User: The target is shikimate kinase from a Porticoccaceae bacterium: MDEDLDNIEAKKDSIVLIGMPGAGKTTIAPLLAEKLGWSLIDTDDNIETAACKSCQEIVDQYGYLYFRNLEEKELISINLENHVIATGGSAVYSIAGMSHLKSRSMVIFMQISFEDLLHRKLDMKNRGIASKTGQTFHETYLERQPLYHKYADCTVDCSGKSRDQVLNEILDLIES

The starting minibinder is: GVEAALRRIRELLERIPGAPLEEAAEMAKEAVFTAYHTMKREGLLKDPAWVRMFNDLMEIHDIIWERLEEEERQ

Predicted structure:
Amino acid sequence: MDEDLDNIEAKKDSIVLIGMPGAGKTTIAPLLAEKLGWSLIDTDDNIETAACKSCQEIVDQYGYLYFRNLEEKELISINLENHVIATGGSAVYSIAGMSHLKSRSMVIFMQISFEDLLHRKLDMKNRGIASKTGQTFHETYLERQPLYHKYADCTVDCSGKSRDQVLNEILDLIES
Amino acid sequence: GVEAALRRIRELLERIPGAPLEEAAEMAKEAVFTAYHTMKREGLLKDPAWVRMFNDLMEIHDIIWERLEEEERQ
Repeated sequence: MDEDLDNIEAKKDSIVLIGMPGAGKTTIAPLLAEKLGWSLIDTDDNIETAACKSCQEIVDQYGYLYFRNLEEKELISINLENHVIATGGSAVYSIAGMSHLKSRSMVIFMQISFEDLLHRKLDMKNRGIASKTGQTFHETYLERQPLYHKYADCTVDCSGKSRDQVLNEILDLIES
Repeated sequence: GVEAALRRIRELLERIPGAPLEEAAEMAKEAVFTAYHTMKREGLLKDPAWVRMFNDLMEIHDIIWERLEEEERQ
């Protein structure tokens, strides 16, 4: 089934992973970039580096809408040539950012059931979930699902799957 | 059923204040999952009272973890 891999003309020049924090974007993106021989961008890392602050610190100090403005600027600035791009969970709120990404990228929604996401959240020792502004974790999950579906070219259901299973499913989607 | 789930959640909540923090965290996690699985099974995922209780249980879990982190810094 890989007989055309070396001759596959790129349908898109980049891959964008979207989905909830904890869905596995930061685990899968580096592996995918290695397999493709492409560069890796993590948009939250870029925002944090430019601001010299964590995303949570930015939200706490300047507010959620200010953070989303920084996020939109980062999304619009991304070089889409041969990159795997891991986005923050709130990227899908930016119409302009997502329009830019979709122009040259295959957007893959890494879907995860709330049950599996809850297991990951409750089993983690760190508290790096930016829940704020009175919106609960479950409400945030529900609000974002239609936005992820809106922008996704493809969806991979990560629920109950190993890292390798998810990676292989993504590679299969890229080759089709 | 719903009654058994509420009874279990109440039992867990009554034990949490007197438990060592690691045990309290596990009990809060059990309460969260008991509520979630009941909501899913009984079609209550959008029921306002159950959603409020689920969110309160999540907050209790977060508070316990904050206290665990404070003890680890000591």

Every structure and every effect on binding here is computed, not measured.

Do F33S and K40R make this a better or a worse binder?

Advisor: A worse binder, by prediction. The binder's F33 lies against the target's L118, H119 and L122, while its K40 only grazes target E115. The variant cannot be placed reliably on the target. Losing a large hydrophobic ring is a plausible cause, though the substitutions are not separated. The starting design remains the template.

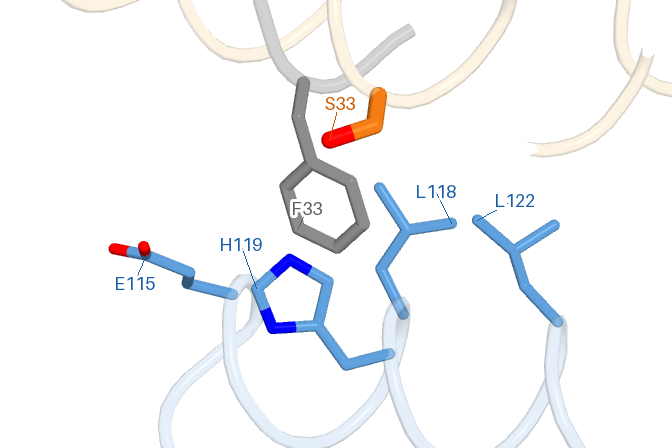
F33S beside target E115, L118, H119 and L122, with the old side chain gray, the new one orange and target residues blue. In every panel, a dashed line is a polar contact in that particular model; the text counts only contacts that most of the models share.

User: Estimate whether K29E, Y36W and M58A improve, impair or maintain binding.

Advisor: They likely impair it, leaving the computed binding mode uncertain. In the template, K29 forms a salt bridge with target D123, Y36 rests on target F114, and M58 contacts target L118, K121, L122 and F137. Glutamate could repel D123 and alanine could leave a cavity, but no single substitution can be blamed. None is kept.

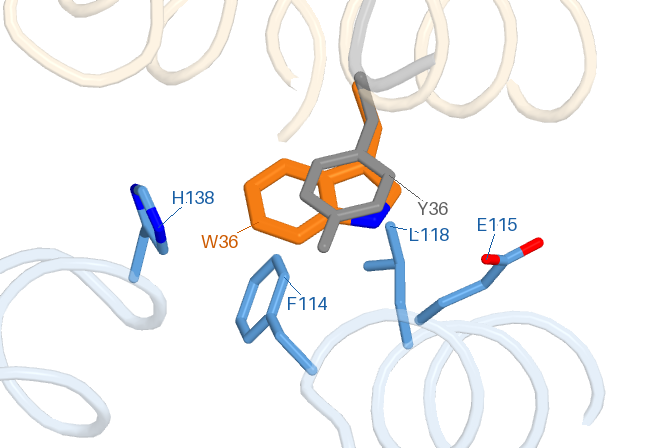
Y36W laid onto the earlier design's pose, near target F114, E115, L118 and H138.

User: Would V32D, F33Q and E69A leave the binder binding any differently from the template?

Advisor: Yes, more weakly in the prediction, with no dependable placement. The binder's V32 and F33 both cover target L118 and L122, and burying charged or polar groups against leucines is probably costly. E69A also removes a salt bridge with target R127. The template stands.

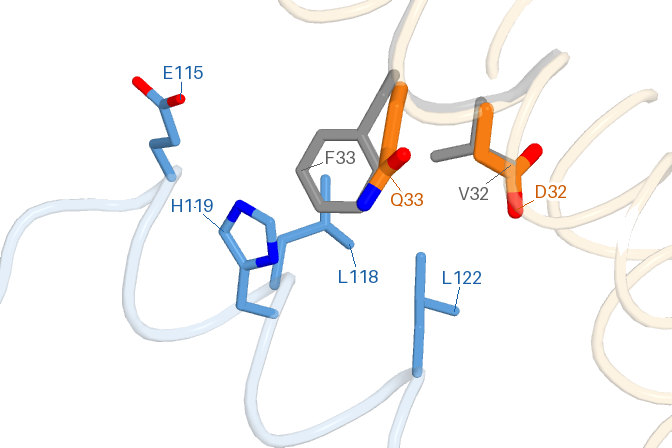
F33Q and V32D laid onto the earlier design's pose, near target L118, H119 and L122.

User: After D62E and E66D, does the binder bind more or less avidly?

Advisor: More avidly, the modelling suggests. Binder position 62 trades its salt bridge with target K121 for one with target R127. D66 also pairs with R127, which E66 only brushed. Both stay acidic, so the changed lengths may suit this basic patch. This becomes the template.

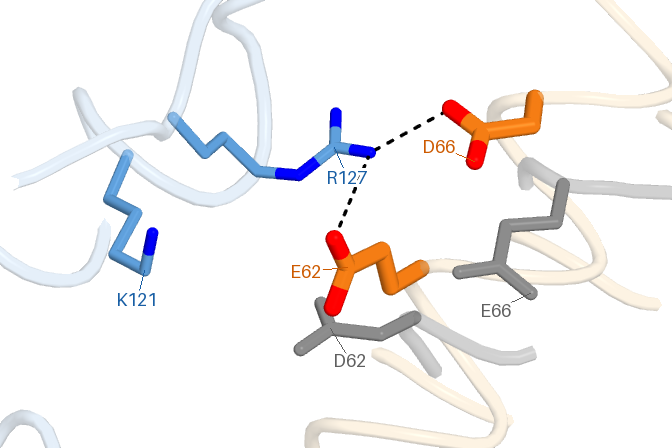
D62E and E66D with target K121 and R127.

User: Might the variant with F33L and Y36W be expected to bind more poorly?

Advisor: No, it is expected to bind better. The binder's L33 retains the contacts with target L118, H119 and L122. W36 keeps target F114 and L118 and gives up E115, while its larger ring reaches H138. Elsewhere, binder K40 and E62 form salt bridges with target E115 and K121, respectively, though M58 loses target L122. Both substitutions carry forward, and tryptophan alone seems unlikely to explain the earlier setback involving Y36W.

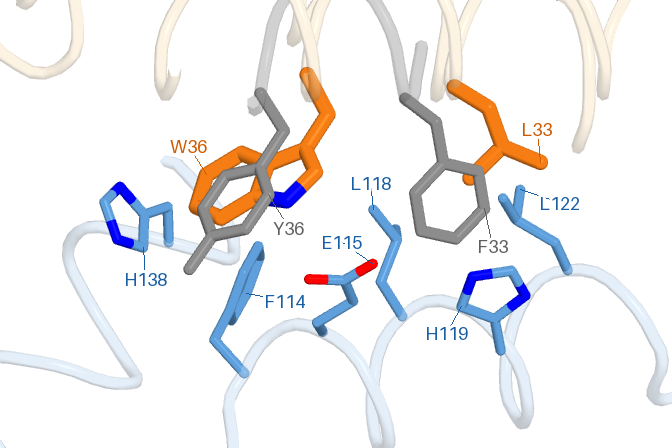
Y36W and F33L among target F114, L118, H119, L122 and H138.

User: Is this binder improved by V32A?

Advisor: It appears not; predicted binding worsens. The binder's V32 touches target L118 and L122, whereas alanine scarcely reaches L122. Binder M58 regains L122, apparently without compensating. This lone substitution suggests that position 32 needs more bulk than a methyl group, so valine stays.

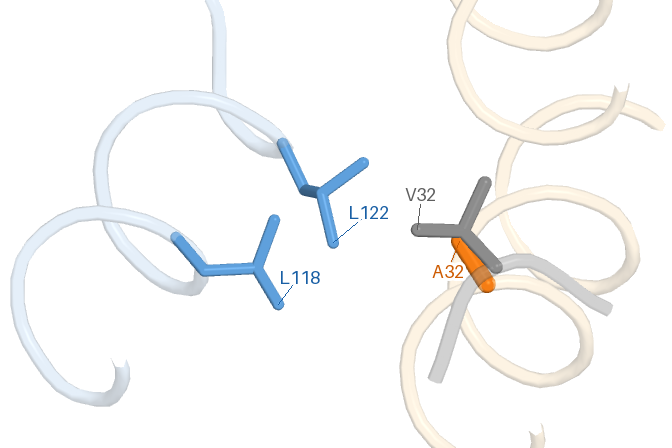
V32A beside target L118 and L122.

User: Do W36V and D66W make a better or a worse binder?

Advisor: A far worse one, by prediction, with no trustworthy bound arrangement. Valine is probably too short to span target F114, L118 and H138 as W36 does. The binder's D66 now only skims target R127, but tryptophan there adds bulk and removes a charge, so it may contribute too. Neither is kept.

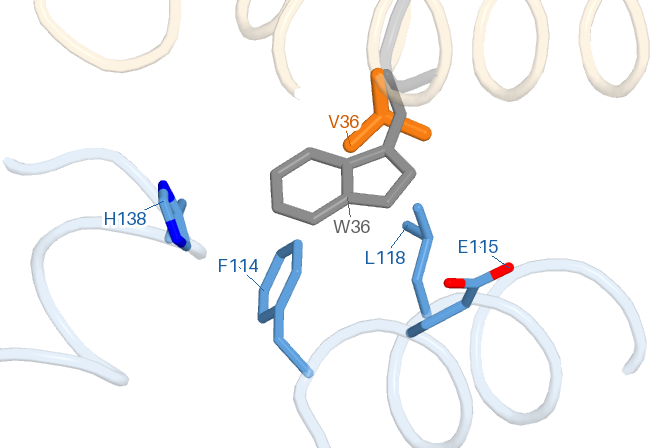
W36V laid onto the earlier design's pose, near target F114, L118 and H138.

User: Estimate how A28S, V32T and H61N affect binding.

Advisor: They likely improve it. The binder's T32, similar in shape to valine, keeps target L122 but loses L118. N61, like the histidine, touches L122 and hydrogen-bonds to its backbone. Position 28 has no lasting contact either way. The gains appear elsewhere: binder W65 hydrogen-bonds to that same backbone, and both it and K29 settle against target D123. The credit cannot be divided, and all three enter the template.

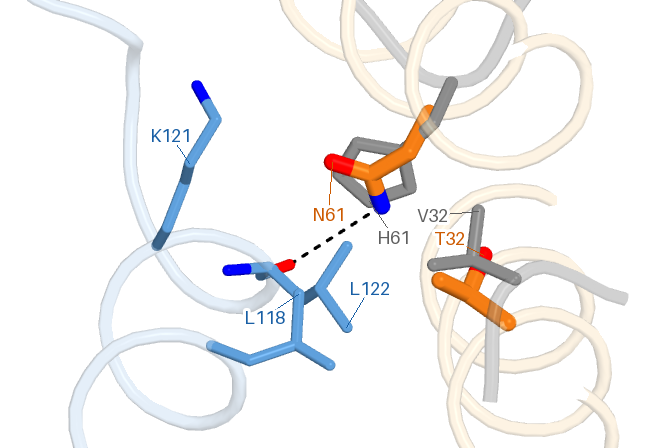
H61N and V32T with target L118, K121 and L122.

User: Would I64L leave binding any different?

Advisor: No, essentially no different as modelled. Neither side chain at binder position 64 steadily touches the target. The salt bridge with target K125 passes from binder E69 to E72, apparently an even trade. The template keeps I64.

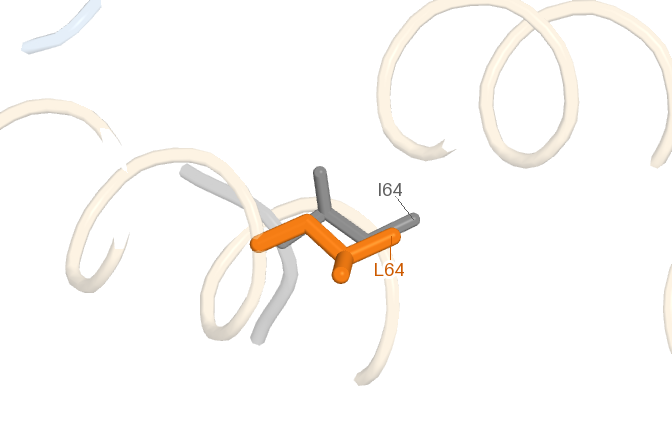
I64L, with no target residue close enough to draw.

User: After L33R and W65Y, is binding more or less avid?

Advisor: Much less avid, the prediction indicates, and the binder's position becomes uncertain. Arginine puts a charge where L33 meets target L118, H119 and L122. Tyrosine lacks the ring NH with which W65 presumably bonds to the target's L122 backbone, and may cover target D123 and M124 less well. Either could be responsible, and both are dropped.

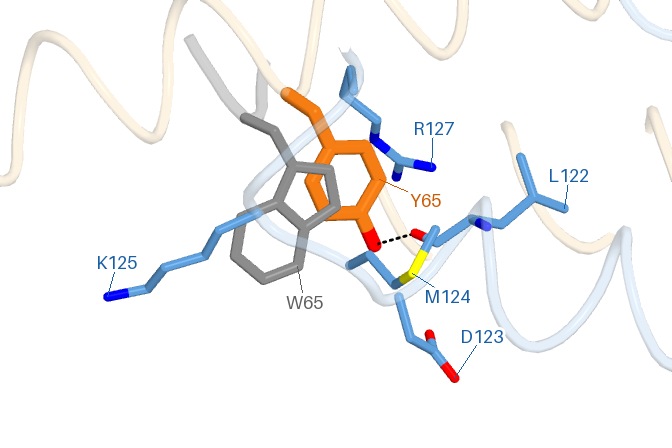
W65Y near target L122, D123, M124, K125 and R127.

User: Might the variant with L33I and E62V bind more poorly?

Advisor: No, predicted binding is similar. The binder's I33 preserves the contacts with target L118, H119 and L122. V62 loses the glutamate's salt bridge with target K121 and its contact with N126, and target K125 switches from binder E69 to E72. The K121 bridge may be dispensable, unless the other changes offset its loss. The template is unchanged.

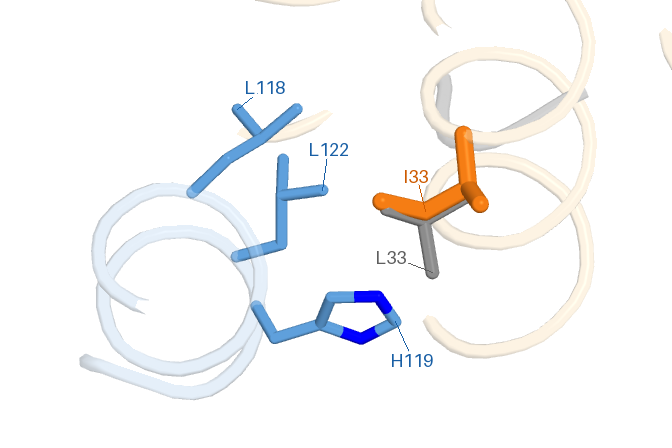
L33I against target L118, H119 and L122.

User: Is the binder improved by E26A and H37R?

Advisor: It appears so in the model. The binder's H37 hydrogen-bonds to target E115; the longer, positive R37 forms a salt bridge with it and a hydrogen bond to target H119. Binder W36 also gains contact with E115. Position 26 makes no persistent contact, so arginine is the likelier cause, though it is not isolated. Both carry forward.

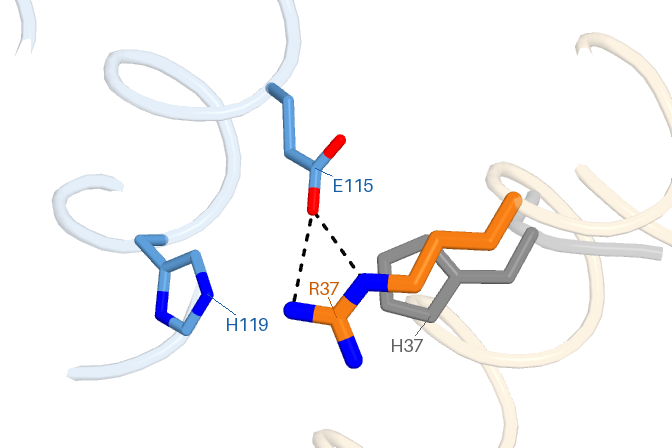
H37R with target E115 and H119.

User: Does A25I make a better or a worse binder?

Advisor: A better one, by prediction. The binder's A25 has no stable contact, and isoleucine just reaches target L122. Elsewhere, binder E62 gains a backbone hydrogen bond with target N126, and W65 one with target M124. So light a touch hardly explains the gain, which may come from a subtle shift in seating. I25 joins the template.

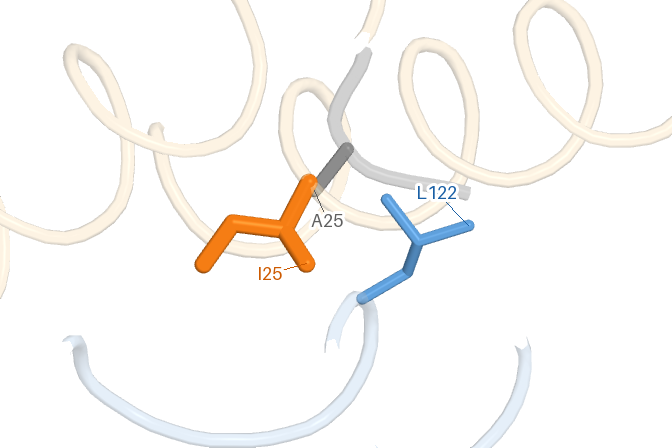
A25I near target L122.

User: Estimate whether R37L, F54M and N61D improve, impair or maintain binding.

Advisor: They likely impair it severely, and no convincing complex emerges. Leucine cannot make R37's polar bonds with target E115 and H119. Methionine replaces a ring that rests on target F114 and L118. Aspartate lacks the amide with which N61 probably donates a hydrogen bond to the target's L122 backbone. Their individual costs are unknown, and the template stands.

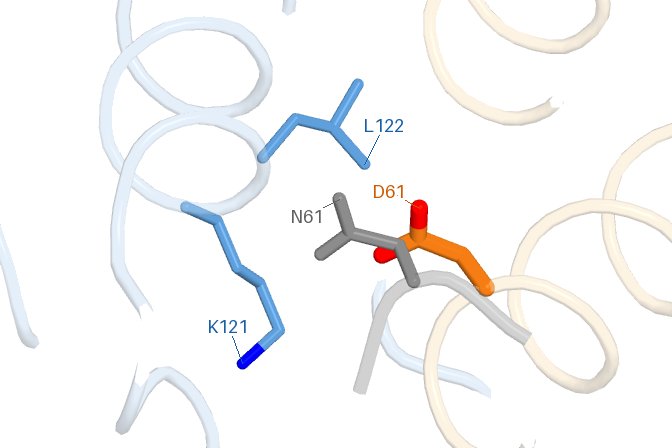
N61D beside target K121 and L122.

User: Would P20S change how the binder binds?

Advisor: No, computed binding is essentially the same. Position 20 lies in a binder loop, where neither proline nor serine holds a target contact. P20 stays.

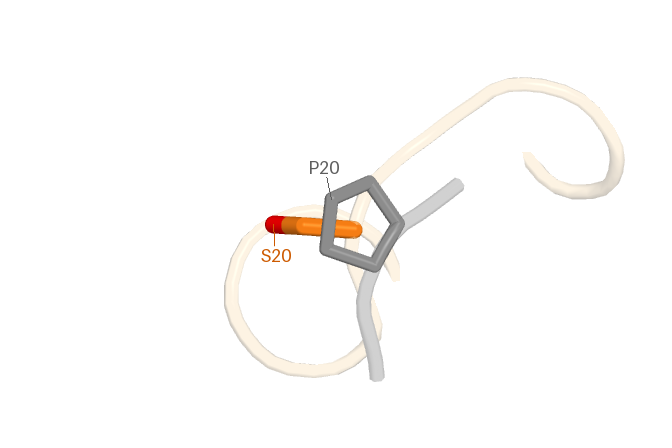
P20S, with no target residue near enough to show.

User: Which design is best overall, and what does this target want?

Advisor: The template completed by A25I, which is predicted to bind far better than the start. It carries A25I, E26A, A28S, V32T, F33L, Y36W, H37R, H61N, D62E and E66D: GVEAALRRIRELLERIPGAPLEEAIAMSKEATLTAWRTMKREGLLKDPAWVRMFNDLMEINEIIWDRLEEEERQ

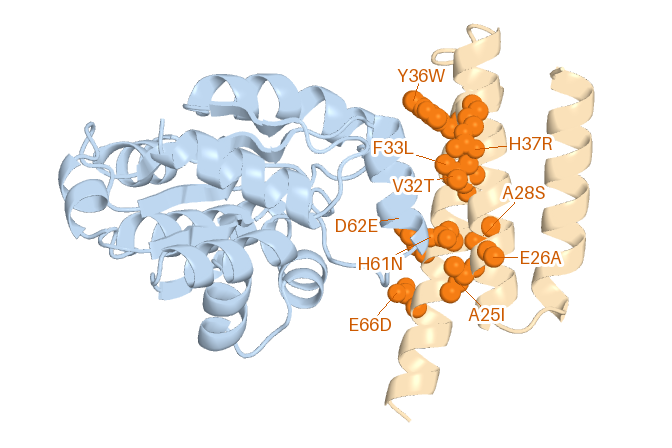
The final complex, with the target pale blue, the binder pale orange and side chains that differ from the start as orange spheres.

The predictions favor covering the target's helical F114, L118 and L122 with the binder's second and third helices. In the binder, that means leucine or isoleucine at 33, tryptophan at 36, valine or threonine at 32, and isoleucine at the edge at 25. F54 and M58 complete this core, though neither is varied alone.

Around it, they favor positive binder residues facing target acids, with K29 at D123 and R37 at E115. Binder N61 and W65 supply hydrogen bonds to the target's backbone around L122. Binder E62 and D66 meet the target loop at N126, although the charge at 62 seems negotiable.

They argue against alanine at binder position 32 and, from combined substitutions only, against charge at 32, polar or charged residues at 33, smaller side chains at 36, 58 or 65, and loss of the polar partners at 29, 37 and 61.